A binder for this site on a PqqD family protein from Geodermatophilus faces a mixed chemical problem. Strands expose a tryptophan and valines among glutamates and glutamines, with an aspartate in a loop alongside, so covering the nonpolar patches means also satisfying the polar groups between them. The binder is a nanobody of 115 residues. All structures and binding effects here are inferred by computation, and none has been observed.

Target sequence: MTDVLAIEPQGEHQFVVRMSRREETAESWSNLSPGILDDLGVREDDEEVLVRRTVAYLLEHQDVADFPDVVELEDVVATYADYLDVIRSATSR

Starting nanobody: EVQLVESGGGLVQTGDSLRLSCAASGSTSSIALHAWFRQAPGKQRELVARVISDSNIYYADFAKVRFTISRDTAKQTVYLQMSSLRPEDTAVYYCAVIARGVLYWGQGTQVTVSS

A model of the two together, with the target as the first chain:
């Protein structure tokens, strides 16, 4: 299950995400680096799924109240050593 | 919390220039991103430009050459300098910011470009 309420594309690999957990809500801006997208083999049609999985991953490490206002995909990769392995797994949702 | 007020819109002719301003007030030190959007009649709102830092600026393809986003931190104001305006640039222009998990919007300013 995810706490993501909406993902709204903004053009060229950018998304606004609205999320909620326990009565707290937040909005965040996600930027998907083209280089990382190529590394993951993610097509344009699948970018929203990647955003959803990335936000779900990050919410295992912090609450909605502390969620970053801007998420750069390369920053996630640099910060969390297992992120790419988790995202590449066919069984991770 | 943040309040945003746009200004600078108006009726201009094809080829004219126009500078839009977005004045921010309130908890402005927490702003992580500034953006300009536009919405033409009958169309979806679209991103024009956004700035995260002086070295992290994005422009939509239609804006890359003709529009410039800039900030004046001392005045808490973000600008959109538009040049070589065309009738297809006619829209309501909105500024937006993200601060502390909230996306804030201004009321919009109308830009009308006559041929």
């Amino acid at each position: 299950m995810t706490d993501v309420l909406a993902i709204e594309p903004q053009g060229e690999h950018q998304f606004v995400v609205r999320m909620s957990r326990r009565e707290e809500t937040a909005e965040s801006w996600s930027n998907l680096s083209p280089g990382i997208l190529d590394d993951l083999g993610v097509r344009e049609d699948d970018e929203e799924v990647l955003v959803r999985r990335t936000v779900a991953y990050l919410l295992e490490h912090q609450d909605v109240a502390d969620f970053p206002d801007v998420v750069e995909l390369e920053d996630v990769v640099a910060t969390y050593a297992d992120y790419l392995d988790v995202i590449r797994s066919a069984t991770s949702r | 919390e943040v309040q945003l007020v746009e200004s600078g819109g108006g009726l201009v002719q094809t080829g004219d220039s126009l500078r839009l301003s977005c004045a921010a007030s309130g908890s402005t030190s927490s702003i992580a991103l500034h953006a300009w959007f536009r919405q033409a009649p009958g169309k979806q709102r679209e991103l024009v430009a956004r700035v995260i830092s002086d070295s992290n600026i994005y422009y939509a393809d239609f804006a890359k050459v003709r529009f410039t986003i800039s900030r004046d931190t001392a005045k808490q104001t973000v600008y959109l300098q538009m040049s070589s305006l065309r009738p297809e640039d006619t829209a309501v222009y909105y500024c937006a910011v993200i601060a502390r998990g909230v996306l804030y919007w201004g009321q919009g300013t109308q830009v009308t470009v006559s041929s």

Numbering runs sequentially along each chain, without an antibody scheme. Substitutions are always in the binder, and each variant is built on and compared with the reference, the best design so far.

In the starting reference, binder L33, F37, L47, R50 and I98 surround target W29. Binder R50 and N56, in CDR2, hydrogen-bond to target Q14 and E72, while the CDR3 backbone bonds to target E27 and D69.

The first variant combines A32V in CDR1 with R100K and L103Q in CDR3. A32 rests against target D69, R100 makes a backbone hydrogen bond to that aspartate, and L103 both lies against target E27 and bonds to it through backbone. The modelled interface deteriorates sharply, leaving no reliable placement from which to read new contacts. Lysine conserves the charge, so a crowded valine or the loss of nonpolar cover at 103 seems more likely to be responsible.

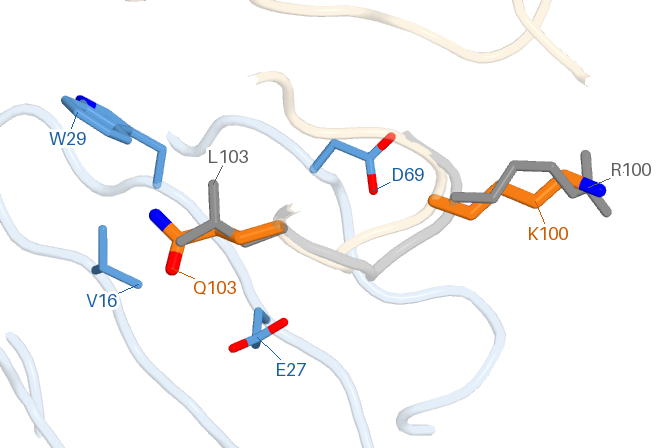
L103Q and R100K laid onto the reference pose near target V16, E27, W29 and D69, with old side chains gray, new ones orange and target residues blue. Each close-up shows one of several predicted models, with close polar atoms joined by dashes; the description keeps to bonds found in a majority of the models.

I98K and L103V both alter CDR3, where I98 contacts target S28, W29 and D69 and L103 covers target E27. The pair is predicted to weaken binding greatly, and the binder's position becomes uncertain. Although lysine could pair with an aspartate, it may have to bury its charge beside the tryptophan, while valine has less reach than leucine.

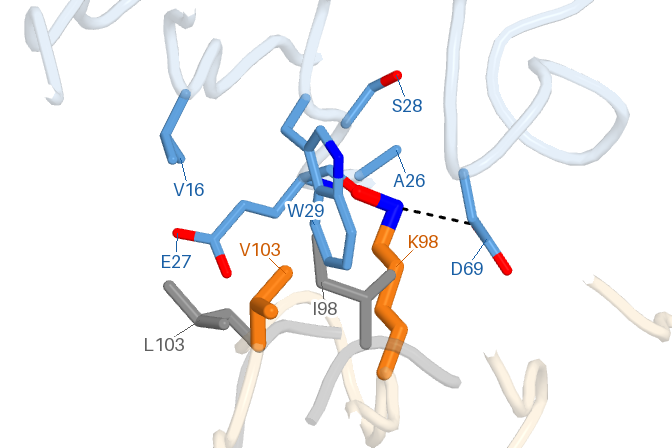
I98K and L103V with target V16, E27, S28, W29 and D69.

Next come A99T, G101H and L103N. A99 only grazes target D69, G101 bonds backbone to backbone with target E27 and also makes a backbone bond to D69, and L103 lies on E27. Together they are expected to hurt badly, with no dependable complex. A histidine ring may fit poorly at 101, or asparagine may be too polar at 103.

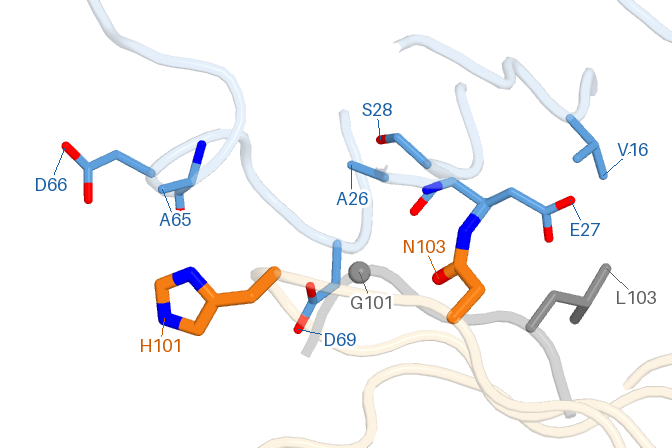
G101H and L103N among target A26, E27, S28, A65 and D69.

R100Y and G101I replace the neighbours whose backbones bond to target D69 and, for G101, E27. Predicted binding weakens severely, and no trustworthy arrangement emerges. Removing arginine takes a positive charge from an acidic neighbourhood, and isoleucine branches close to the main chain, where it could disturb those bonds.

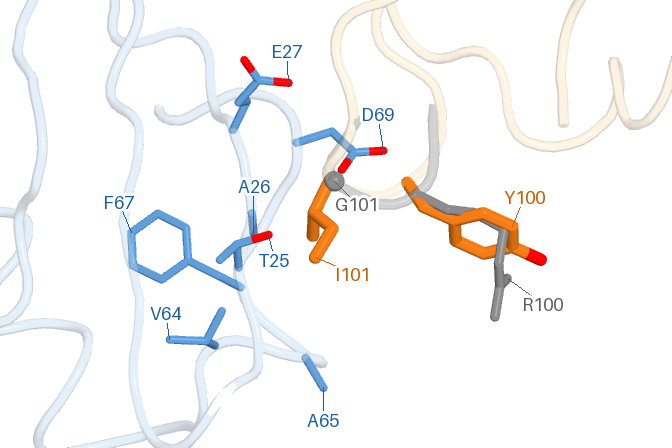
G101I and R100Y overlaid on the reference pose beside target A26, E27, A65, F67 and D69.

S30G removes a CDR1 side chain that brushes target D69, while R100K and G101P change the CDR3 pair bonded to the same aspartate. The result is a large deterioration of the modelled interface, with the geometry unresolved. Proline is the natural suspect because it lacks an amide hydrogen and restricts the backbone, though it is not tested alone.

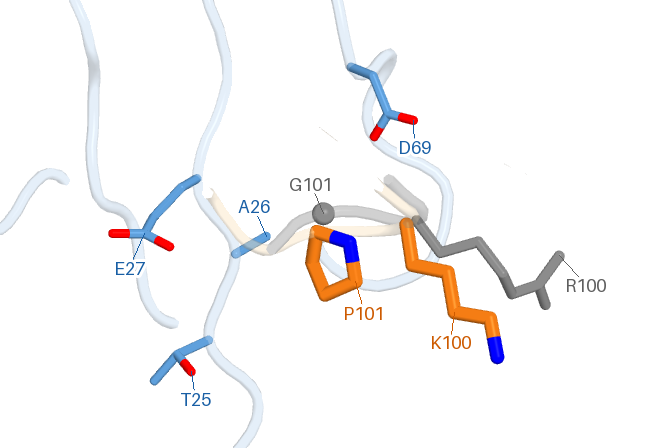
G101P and R100K set on the reference pose near target T25, A26, E27 and D69.

Another variant joins L33F, I52L and I98K. L33 sits against target W29 and V70, I52 lies at the fringe of target V70 and E72, and I98 meets S28, W29 and D69. This set is expected to hurt considerably, and the binder finds no settled position. The repeat of I98K adds to the suspicion that charge is unwelcome there, but phenylalanine could also crowd the tryptophan.

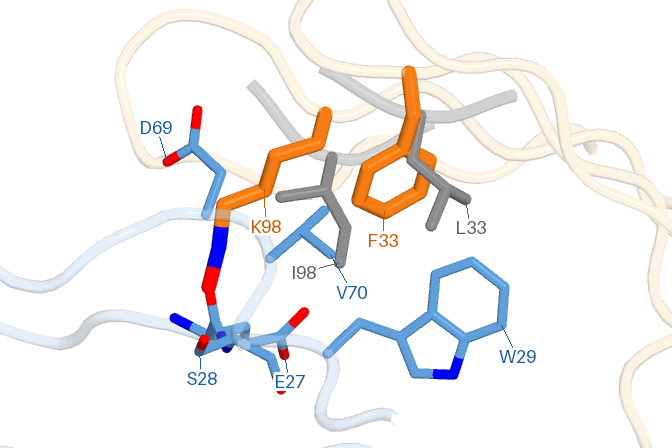
I98K and L33F with target E27, S28, W29, D69 and V70.

I98V shortens the side chain on target S28, W29 and D69, and G101L adds one where only backbone meets target E27 and D69. Binding is predicted to weaken markedly, without a credible docked structure. Valine may leave a gap, and a forked, wholly nonpolar leucine may not suit the polar groups around 101.

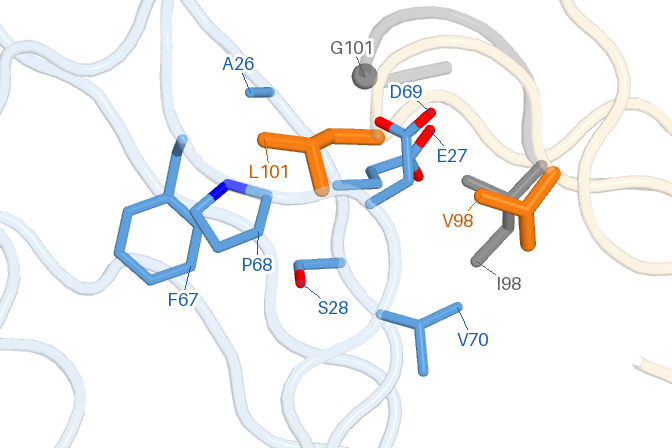
G101L and I98V superposed on the reference pose by target A26, E27, S28, F67 and D69.

I52L, Y58K and L103H span CDR2 and CDR3. I52 skims target V70 and E72, Y58 leans on target Q14, and L103 covers target E27. The modelled interface deteriorates heavily and yields no usable contacts. Lysine gives up the flat ring against the glutamine, and histidine makes 103 more polar; either could matter.

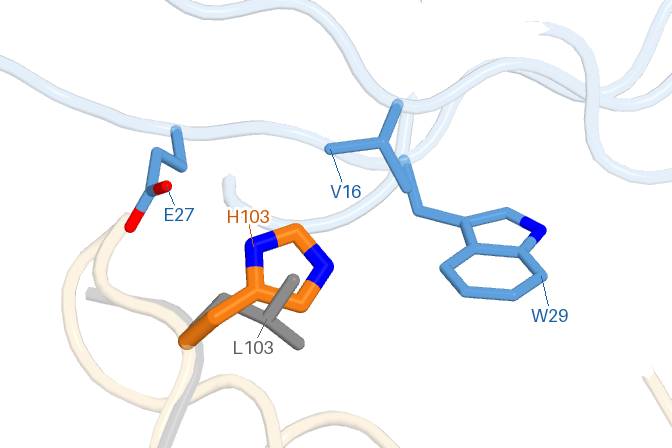
L103H placed on the reference pose near target V16, E27 and W29.

With Y58G, I98L and L103D, the changes fall on residues contacting target Q14, the S28, W29 and D69 cluster, and E27, respectively. A major weakening of binding is predicted, and the complex is poorly defined. Glycine removes the tyrosine's contact surface and aspartate would put negative charge beside a glutamate, so the variant says little about the conservative change at 98.

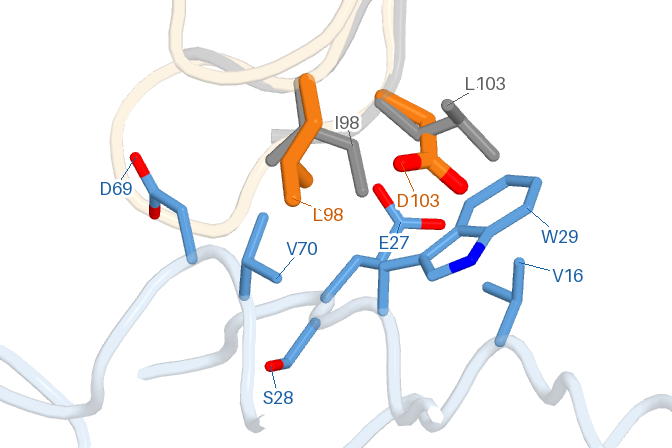
I98L and L103D laid onto the reference pose with target V16, E27, S28, W29 and D69.

R100M and G101D again alter the stretch whose backbone bonds to target D69 and E27. They are expected to hurt a great deal, and no convincing placement is found. Electrostatics offers a likely reason, since the loop loses a positive charge and gains a negative one between two target carboxylates.

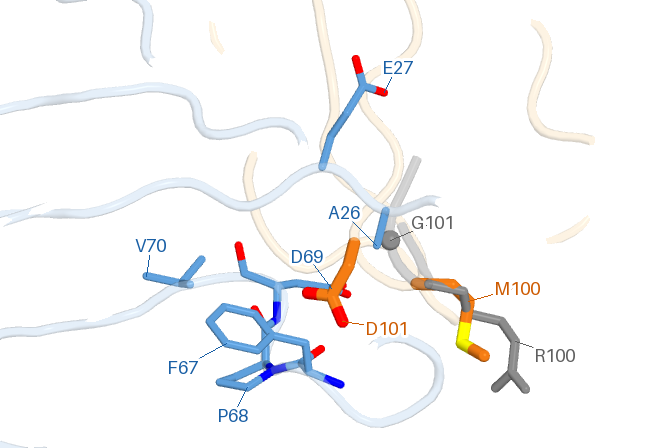
G101D and R100M overlaid on the reference pose beside target A26, E27, F67 and D69.

G101K, V102T and L103I change consecutive CDR3 residues. G101 makes backbone bonds to target E27 and D69, V102 hardly reaches E27, and L103 lies against it and bonds to it. The modelled interface improves, and this variant becomes the reference.

K101 keeps glycine's hydrogen bonds, extends along target A26, V64, A65 and F67, and adds a bond to the backbone of A65. I103 retains the E27 interactions and gains target V16, while T102 remains marginal. Position 101 evidently can hold a side chain, and lysine may suit it because a slender hydrocarbon stem covers nonpolar surface while the amine reaches a carbonyl. The new contacts point to 101 and 103, but their contributions are not separated.

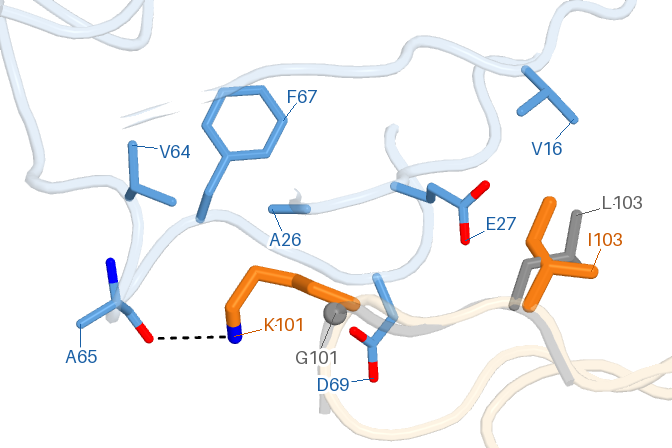
G101K and L103I with target V16, A26, E27, V64, A65, F67 and D69.

On this reference, H34S replaces a CDR1 residue with no persistent target contact, and I98L changes one that now touches target W29 and D69. The combination is predicted to strengthen binding substantially and is carried forward as the new reference.

S34 also makes no steady contact, and L98 keeps D69 but leaves W29. Binder I52 settles against target V70, while K101 loses target V64. These shifts do not explain so large a gain; the smaller serine and reshaped 98 may let the binder's loops sit better. I98L also appeared in an earlier, much poorer variant, so its companions and background seem to matter.

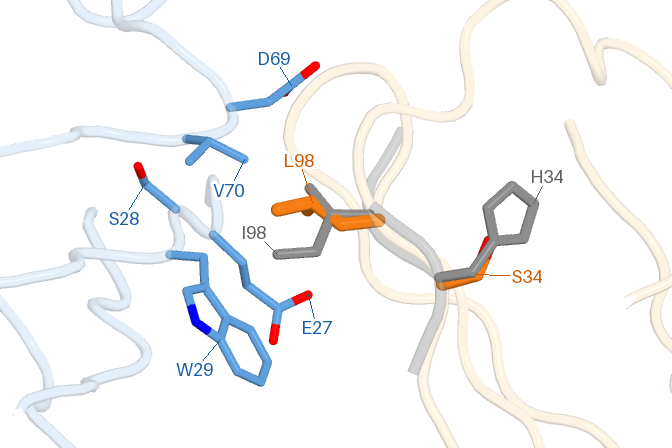
I98L and H34S near target E27, S28, W29, D69 and V70.

L98A, R100I and I103K follow. L98 rests on target D69, R100 bonds to it through backbone, and I103 covers target V16 and E27, with a backbone bond to the latter. The modelled interface deteriorates drastically, and the binder cannot be located reliably. Alanine and lysine both sacrifice nonpolar contact, which a possible attraction between K103 and E27 may not repay, and the charge at 100 is gone too.

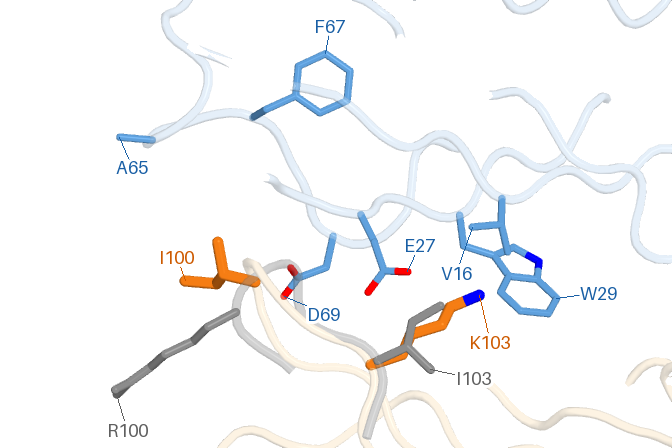
R100I and I103K set on the reference pose among target V16, E27, W29, F67 and D69.

L33I moves the branch point of the residue on target W29 and V70, and L98W enlarges the one on target D69. The pair is expected to hurt severely, leaving the binding geometry in doubt. Both remain hydrophobic, which suggests a problem of shape, perhaps an indole too bulky for the space.

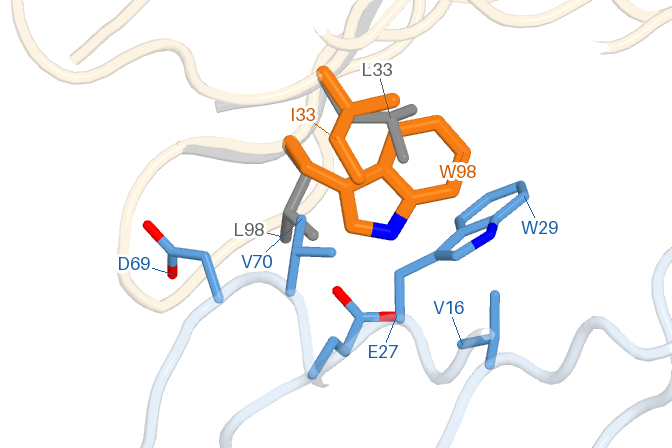
L98W and L33I superposed on the reference pose with target E27, W29, D69 and V70.

L33P changes the same contact with target W29 and V70, while I103L restores the starting residue where isoleucine meets target V16 and E27. Predicted binding weakens greatly, with no firm model of the complex. Leucine at 103 was compatible with the starting interface, so suspicion falls mainly on proline, which could distort CDR1 and uncover the tryptophan.

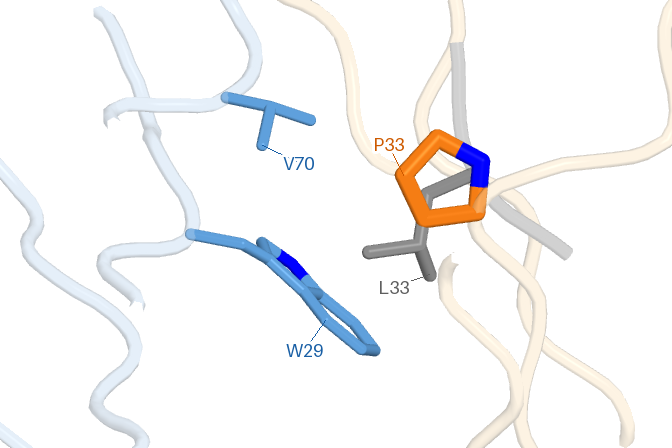
L33P beside target W29 and V70.

R50Y replaces the CDR2 arginine hydrogen-bonded to target Q14, and I103K the isoleucine on target V16 and E27. The modelled interface deteriorates steeply, and new contacts cannot be assigned. Tyrosine may not reproduce the arginine's bond, and lysine again brings a charge to the nonpolar contact with V16.

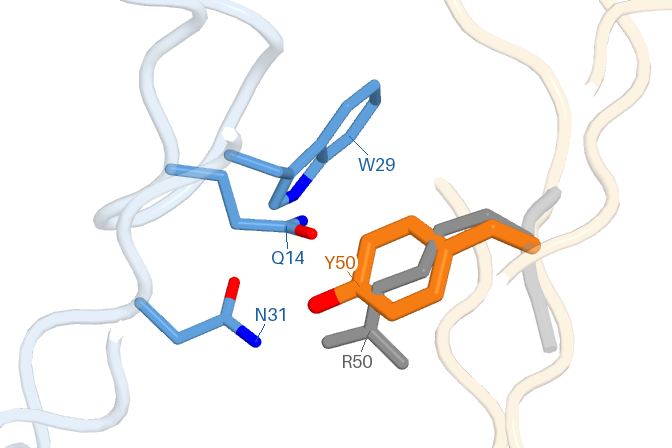
R50Y placed on the reference pose near target Q14, W29 and N31.

L98G strips away the side chain against target D69, and I103M puts an unbranched one where isoleucine covers target V16 and E27. These substitutions are predicted to weaken binding by a wide margin, and the placement is indeterminate. Glycine may leave a cavity and loosen CDR3, so methionine cannot be judged on its own.

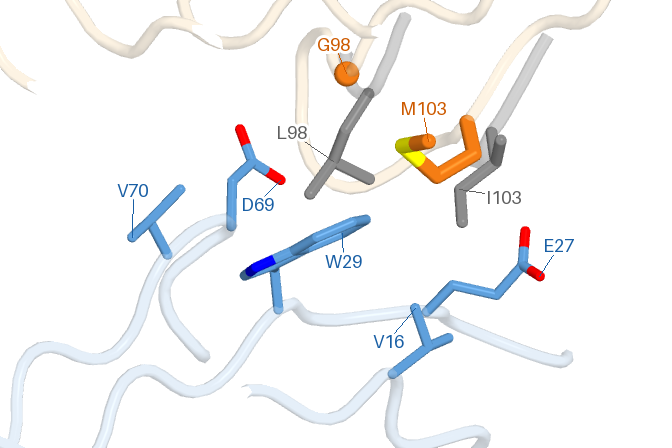
I103M and L98G laid onto the reference pose with target V16, E27, W29 and D69.

The best design overall carries H34S, I98L, G101K, V102T and L103I. Its modelled interface is confidently placed and greatly improved over the start.

Final nanobody: EVQLVESGGGLVQTGDSLRLSCAASGSTSSIALSAWFRQAPGKQRELVARVISDSNIYYADFAKVRFTISRDTAKQTVYLQMSSLRPEDTAVYYCAVLARKTIYWGQGTQVTVSS

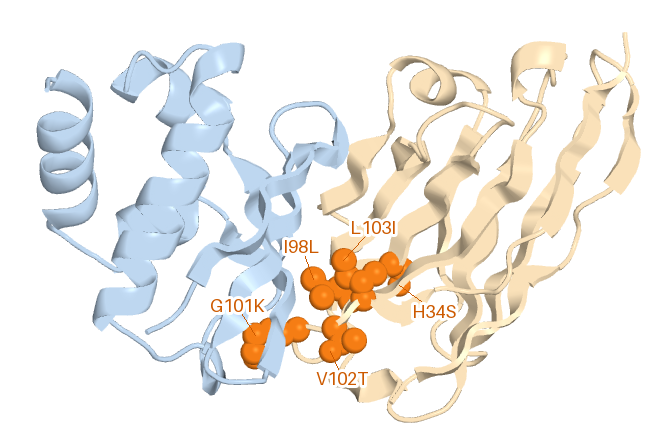
The whole final complex, with the target pale blue, the binder pale orange and side chains that differ from the start as orange spheres.

For this target, the predictions favor a hydrophobic surround for W29, supplied by binder L33, F37 and L47, with L33 and I52 covering target V70. At the polar edge, they retain binder R50 and Y58 at target Q14 and binder N56 at target E72. Binder D61 remains close to the like-charged target E12, an untested liability.

In CDR3, the predictions favor keeping the backbone bonds to target E27 and D69, with arginine retained at 100. Position 101 does best with a long, flexible, positive side chain: lysine lies along target A26, A65 and F67 and bonds to the backbones of A65 and F67. Medium-sized aliphatic residues suit the flanks, leucine at 98 against target D69, paired with serine at 34, and isoleucine at 103 against target V16 and E27.

The predictions disfavor variants with proline at 33 or 101, acidic residues beside the target's carboxylates, polar or charged residues at 103, and charged, tiny or very bulky residues at 98. Because every variant changes several positions, these preferences are firmest for the combinations modelled.